Student: The target is an excisionase-family DNA-binding protein from Rhodobacterales, possibly just one domain of it: MGKLLETPKELAERVGIPVSNVRYLIREDMLDHIFTAPGRRNPKIPQGAWERYVEKFTVKAAVSERPGAASGAN

The starting antibody Fv is: VH: QVQLVQSGAEVKKPGASVKVSCKASGYIFTDDVFHWVRQAPGQGLEWMGRIFISLGLTKYAPRLQDRVTMTRDTSTSTVYMELSSLRSEDTAVYYCARQDLQQEGTRLYWGQGTTVTVSS VL: DVVMTQSPLSLPVTLGQPASISCKSSQSLVDSFDRNLLNWFQQRPGQSPRRLIYEASNRDSGVPDRFSGSGSGTDFTLKISRVEAEDVGVYYCMQSLKYPLTFGQGTRLEIK

The predicted pose of the binder on its target:
Amino acid sequence: MGKLLETPKELAERVGIPVSNVRYLIREDMLDHIFTAPGRRNPKIPQGAWERYVEKFTVKAAVSERPGAASGAN
Amino acid sequence: QVQLVQSGAEVKKPGASVKVSCKASGYIFTDDVFHWVRQAPGQGLEWMGRIFISLGLTKYAPRLQDRVTMTRDTSTSTVYMELSSLRSEDTAVYYCARQDLQQEGTRLYWGQGTTVTVSS
Amino acid sequence: DVVMTQSPLSLPVTLGQPASISCKSSQSLVDSFDRNLLNWFQQRPGQSPRRLIYEASNRDSGVPDRFSGSGSGTDFTLKISRVEAEDVGVYYCMQSLKYPLTFGQGTRLEIK
Repeated sequence: MGKLLETPKELAERVGIPVSNVRYLIREDMLDHIFTAPGRRNPKIPQGAWERYVEKFTVKAAVSERPGAASGAN
Repeated sequence: QVQLVQSGAEVKKPGASVKVSCKASGYIFTDDVFHWVRQAPGQGLEWMGRIFISLGLTKYAPRLQDRVTMTRDTSTSTVYMELSSLRSEDTAVYYCARQDLQQEGTRLYWGQGTTVTVSS
Repeated sequence: DVVMTQSPLSLPVTLGQPASISCKSSQSLVDSFDRNLLNWFQQRPGQSPRRLIYEASNRDSGVPDRFSGSGSGTDFTLKISRVEAEDVGVYYCMQSLKYPLTFGQGTRLEIK
């Protein structure tokens, strides 16, 4: 896909996260975005923004002996 | 199935500090957000702040920002809230809440609460 | 800070009858996505809070359909279509648009 601007829904679908997650990141100014309607409305995500977010905010996996820390419990 | 287990009850004197822990039952995902909310006896809920796990980015309620510190230790899947210069009005149950951004609607999970009593 | 005002503060209800709780904010809760960032929480006696409703009208996972939220802008309502004994507790609205996040004073629901 060669789109220069993605909607939050389009990005969410492409990268496999809920659209509410994308909106949260935009609201917290953690994901680069531009407004495409007057009054700071309709944020879109420019090409490259997601990759910059991943690079900046990735927590590196711990090299650890802590066997009880498992995702999906409960 | 996510469990949040908080540290035990604390009794403190005015001027002391308290550090409450909140341990998650798995690895903390990079886009998890943990909130701290307290409730004085017979009173309503007060939001204290949140920590975004990836870089430890925090936001605090302005009333508390000079006295509260929130940190995380991803290697132990634990978040912490430390409140300094304790006063009697800080007597409350302190809750942690995990906001799971990986689920639609940013689902919330709550710890059991930690009672902190500040008495002279 | 955004001030959240609930009414009533005390709500005695006959078992099986409807209940309605009002929440008003001191400013609009509409965000840049045209969403109303208003949440409803339930706290049963002796328990941690539980979110019931997010974005004014969306039920959280596992919340019975007798709970519904409505409203927009500054005026919001939580309704319980038929109150059950397990609904006893305190209900809070909370805005999540602006920091600090702020709660209403709470509405105590009791069976009369």

Where do they meet?

Tutor: Structures and binding here come from a model's predictions, not from experiments. H: and L: mark the antibody's heavy and light chains, each numbered sequentially; unprefixed residues are the target's.

The site is mostly helical. Heavy-chain loops cover Y24, L25, M30 and F57, and H:R50 pairs with E28. The light chain meets R23, I26, R27 and E28, plus a loop carrying R41 and P43.

Student: With the start as the current lead, what does L:F33D do?

Tutor: Predicted binding is weaker. In CDR-L1, the phenylalanine nestles against P8, R23, I26 and P43. With aspartate, the antibody cannot be placed reliably, probably because a small, charged group suits that largely nonpolar patch poorly.

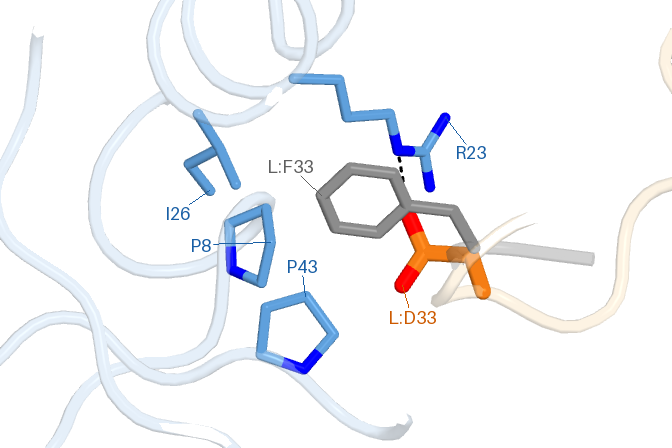
L:F33D beside P8, R23, I26 and P43, with the old side chain gray, the new one orange and target residues blue. In every panel, a dashed line is a polar contact in that particular model; the text counts only contacts that most of the models share.

Student: What about H:G26W, in CDR-H1?

Tutor: It is predicted to bind about as well. Neither residue touches the target consistently. The pose shifts, losing the hydrogen bond from H:D31 to N21 and the salt bridge from L:D34 to R41. Ties leave the current lead in place.

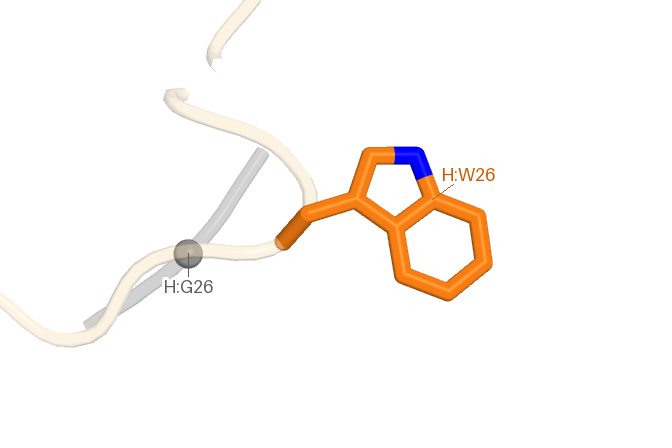
H:G26W, with the old binder overlaid on the new pose and no target residue near enough to draw.

Student: And L:F33Y?

Tutor: This variant is predicted to bind worse, and its pose is uncertain. Tyrosine keeps the ring, so the patch around I26 and P43 may lack room or a partner for the added hydroxyl.

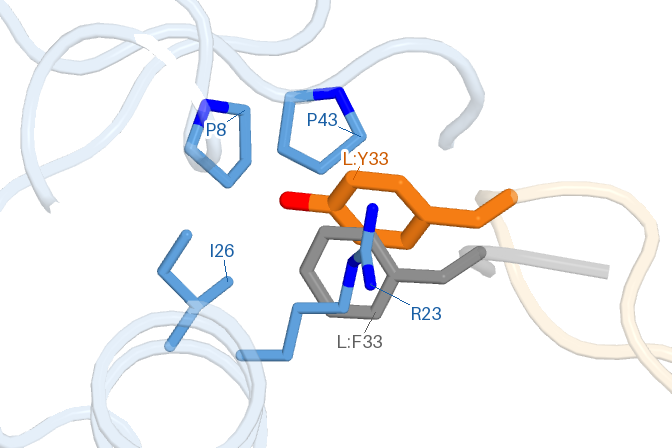
L:F33Y with P8, R23, I26 and P43.

Student: Next door, how does L:D34F fare?

Tutor: Predicted binding hardly changes. The salt bridge to R41 gives way to a ring lying against that arginine, and H:T106 gains contact with S20. Packing may compensate for the lost charge pair.

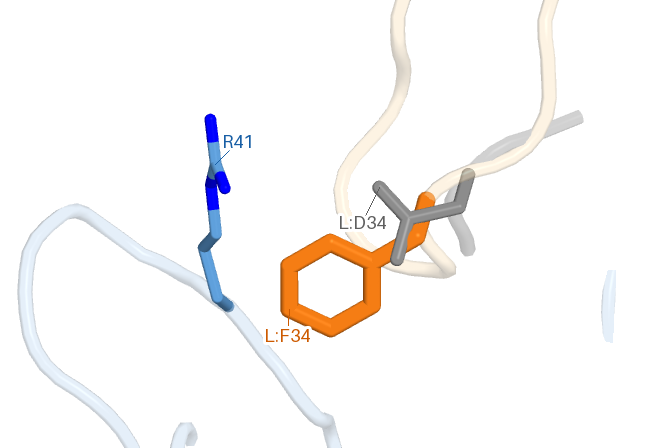
L:D34F beside R41.

Student: What happens with H:S54V, in CDR-H2?

Tutor: The prediction is much the same. Valine meets F57 as serine does, while H:L57 loses its contact there, so the more hydrophobic side chain seems to add little overall.

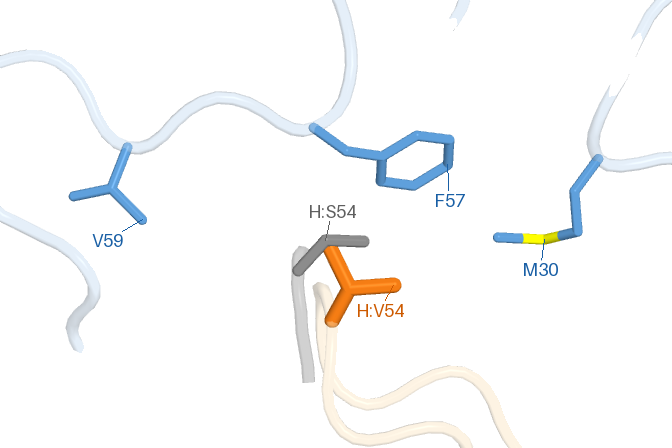
H:S54V with M30, F57 and V59.

Student: And H:R50Y, in the same loop?

Tutor: Predicted binding weakens. Arginine forms a salt bridge with E28, which neutral tyrosine cannot reproduce, and no dependable pose emerges. That charge pair probably helps anchor the antibody.

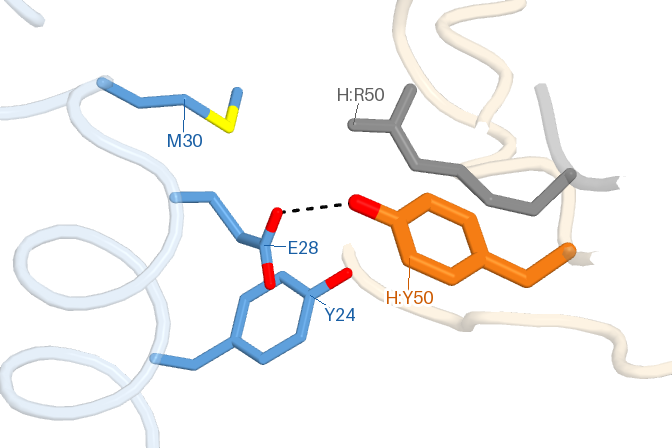
H:R50Y with Y24, E28 and M30.

Student: What does the CDR-H3 replacement H:G105T do?

Tutor: It leaves predicted binding about level. Glycine only grazes S20, and threonine finds no lasting contact. H:Q103 gains a backbone hydrogen bond to S20, perhaps offsetting the loss of H:D31's bond to N21 and H:L57's contact with F57.

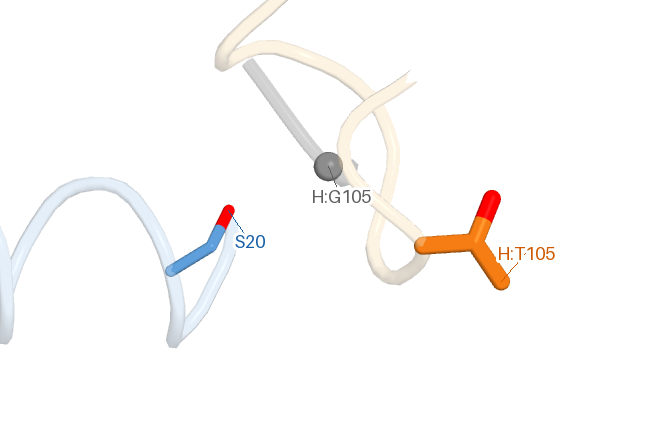
H:G105T near S20.

Student: How about H:F52V and H:L57I together?

Tutor: The pair is predicted to bind similarly. H:F52 lies against Y24, L25 and M30, whereas valine keeps only M30. H:L57 meets M30 and F57, whereas isoleucine just brushes F57. Elsewhere, L:Y99 gains contact with R27 and H:D31 loses its bond to N21. The contacts don't explain why thinner packing costs so little.

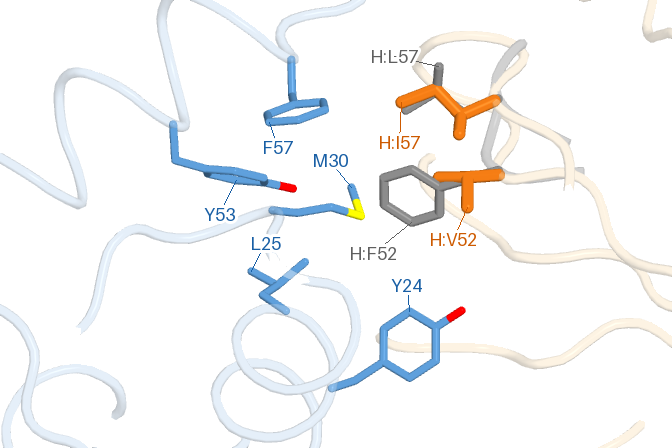
H:F52V and H:L57I with Y24, L25, M30, Y53 and F57.

Student: What about H:S54M?

Tutor: Again, predicted binding holds steady. Like valine, methionine touches F57 while H:L57 lets go of it. This position appears tolerant, and the start remains the current lead.

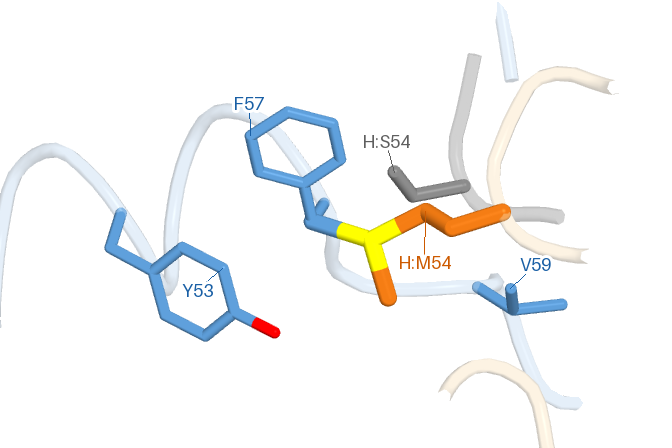
H:S54M with Y53, F57 and V59.

Student: Back in CDR-L1, what does L:S32M do?

Tutor: Predicted binding is far stronger, making this the current lead. Serine contacts only P43. Methionine reaches F35 too, and its backbone hydrogen-bonds to that of N42. The long, flexible, nonpolar side chain plausibly seats the two loops together.

The pose also shifts: L:D31 and L:E55 form salt bridges with R27, and H:Q99 meets Y24, while hydrogen bonds from H:D31 to N21 and L:S96 to R27 disappear. Some of the gain may come from this rearrangement.

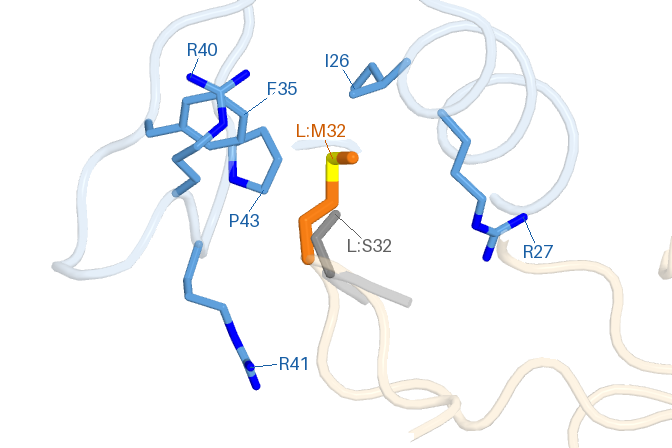
L:S32M with I26, R27, F35, R40, R41 and P43.

Student: On that background, how does the round with H:F52I and H:E104F go?

Tutor: That design is predicted to bind worse, so neither is kept. H:F52 now rests against M30 and F57, while isoleucine meets Y24 instead. H:E104 skims P18 and S20, and phenylalanine skims only S20. The pose moves, breaking L:D31's salt bridge to R27 and the contacts of H:S54 with F57 and H:Q99 with Y24. New contacts, including backbone hydrogen bonds to R27, apparently don't compensate. Either replacement could be responsible.

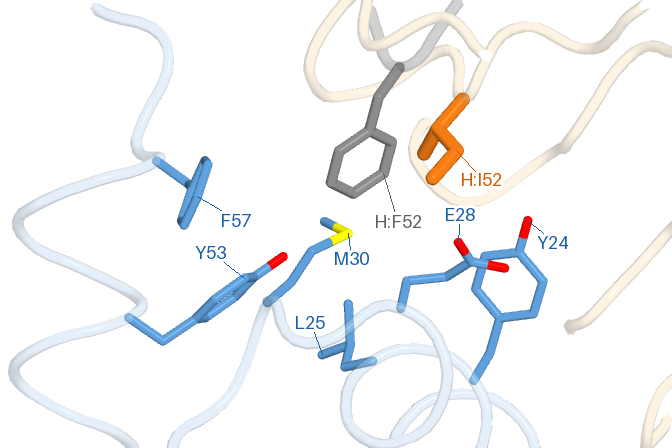
H:F52I with Y24, L25, E28, M30, Y53 and F57.

Student: And H:D31W with H:T106G?

Tutor: Together they are predicted to bind better, and both enter the current lead. In CDR-H1, aspartate touches F57, while tryptophan spans W50 and F57. In CDR-H3, threonine grazes S20 and Y24, while glycine makes a backbone hydrogen bond to N21. H:L101 and H:Q103 also gain contacts with N21, though L:E55 loses its bridge to R27. Aromatic packing and a closer-fitting loop could both help, but their effects can't be separated.

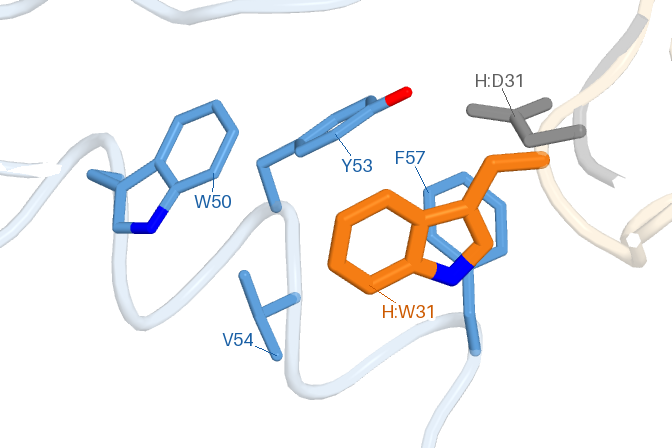
H:D31W with W50, Y53, V54 and F57.

Student: What comes of H:Q102L plus L:M32F?

Tutor: Predicted binding is much weaker, and the current lead stands. Glutamine and leucine both sit loosely near P18 and N21. Phenylalanine keeps methionine's contacts with R27, F35 and P43 and adds I26, but the backbone bond to N42 goes, as does a salt bridge from L:E55 to R23. A rigid ring may disturb the pairing of the loops, although H:Q102L could also contribute.

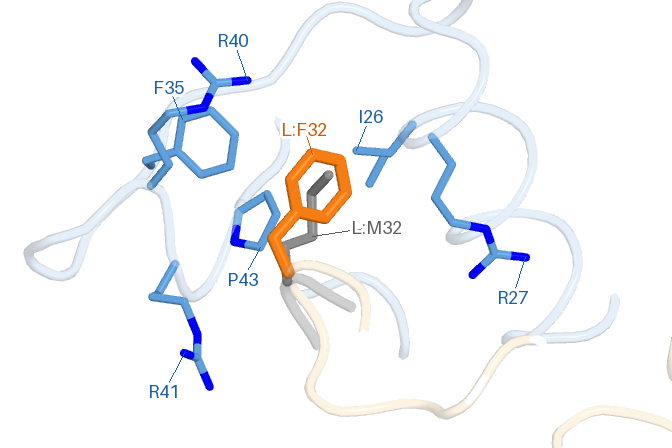
L:M32F with I26, R27, F35, R40, R41 and P43.

Student: How does L:R35I compare?

Tutor: It is predicted to bind better and is carried forward. The CDR-L1 arginine lies against R23, putting two positive charges together. Isoleucine keeps the contact without the charge. Relief of that repulsion seems to outweigh the heavy-chain contacts lost with M30, Y24 and N21.

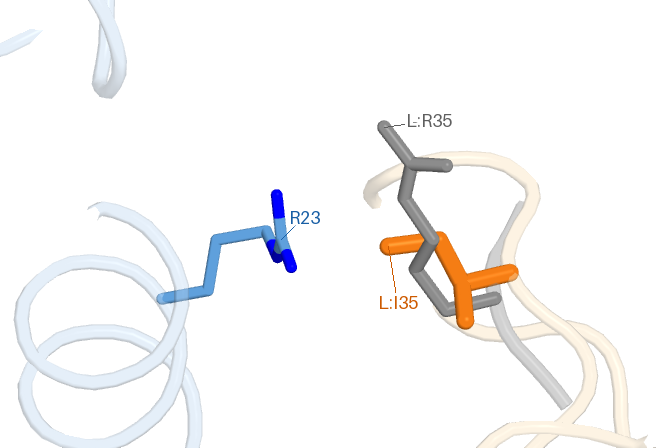
L:R35I beside R23.

Student: And H:W31L?

Tutor: There is little difference in predicted binding, so tryptophan stays. In the current lead it touches W50, whereas leucine settles against Y53 and F57, with other heavy-chain contacts forming at E28, M30 and Y24. This aromatic patch seems to accept either hydrophobic shape.

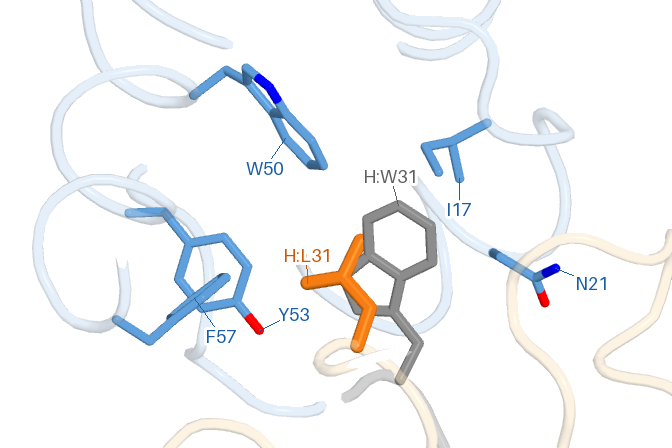
H:W31L with I17, N21, W50, Y53 and F57.

Student: Which design comes out best overall?

Tutor: The one carrying L:S32M, L:R35I, H:D31W and H:T106G. It is predicted to bind far better than the start, with a confidently modelled interface. Its sequence is: VH: QVQLVQSGAEVKKPGASVKVSCKASGYIFTWDVFHWVRQAPGQGLEWMGRIFISLGLTKYAPRLQDRVTMTRDTSTSTVYMELSSLRSEDTAVYYCARQDLQQEGGRLYWGQGTTVTVSS VL: DVVMTQSPLSLPVTLGQPASISCKSSQSLVDMFDINLLNWFQQRPGQSPRRLIYEASNRDSGVPDRFSGSGSGTDFTLKISRVEAEDVGVYYCMQSLKYPLTFGQGTRLEIK

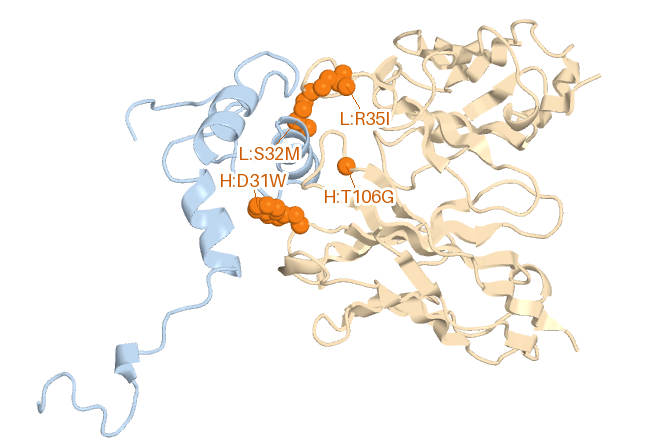
The final complex, with the target pale blue, the binder pale orange and side chains differing from the start as orange spheres.

Student: So what does this target want from a binder?

Tutor: The predictions favor a nonpolar face on CDR-L1: flexible methionine at L:32 against F35 and P43, with its backbone paired to N42; phenylalanine at L:33 among P8, I26 and P43; and uncharged isoleucine at L:35 beside R23. They also favor complementary charges, most clearly H:R50 opposite E28. L:D31 and L:E55 pair with R27 and R23 in the best model, though neither is varied.

On the heavy chain, they favor tryptophan or leucine at H:31 together with glycine at H:106, with hydrophobic residues covering Y24, M30 and F57. H:26, H:54, H:105 and L:34 tolerate the replacements tried.

The predictions argue against aspartate or tyrosine at L:33, tyrosine in place of H:R50, and a positive charge next to R23. They also disfavor H:F52I with H:E104F and, especially, H:Q102L with L:M32F, each judged only as a pair.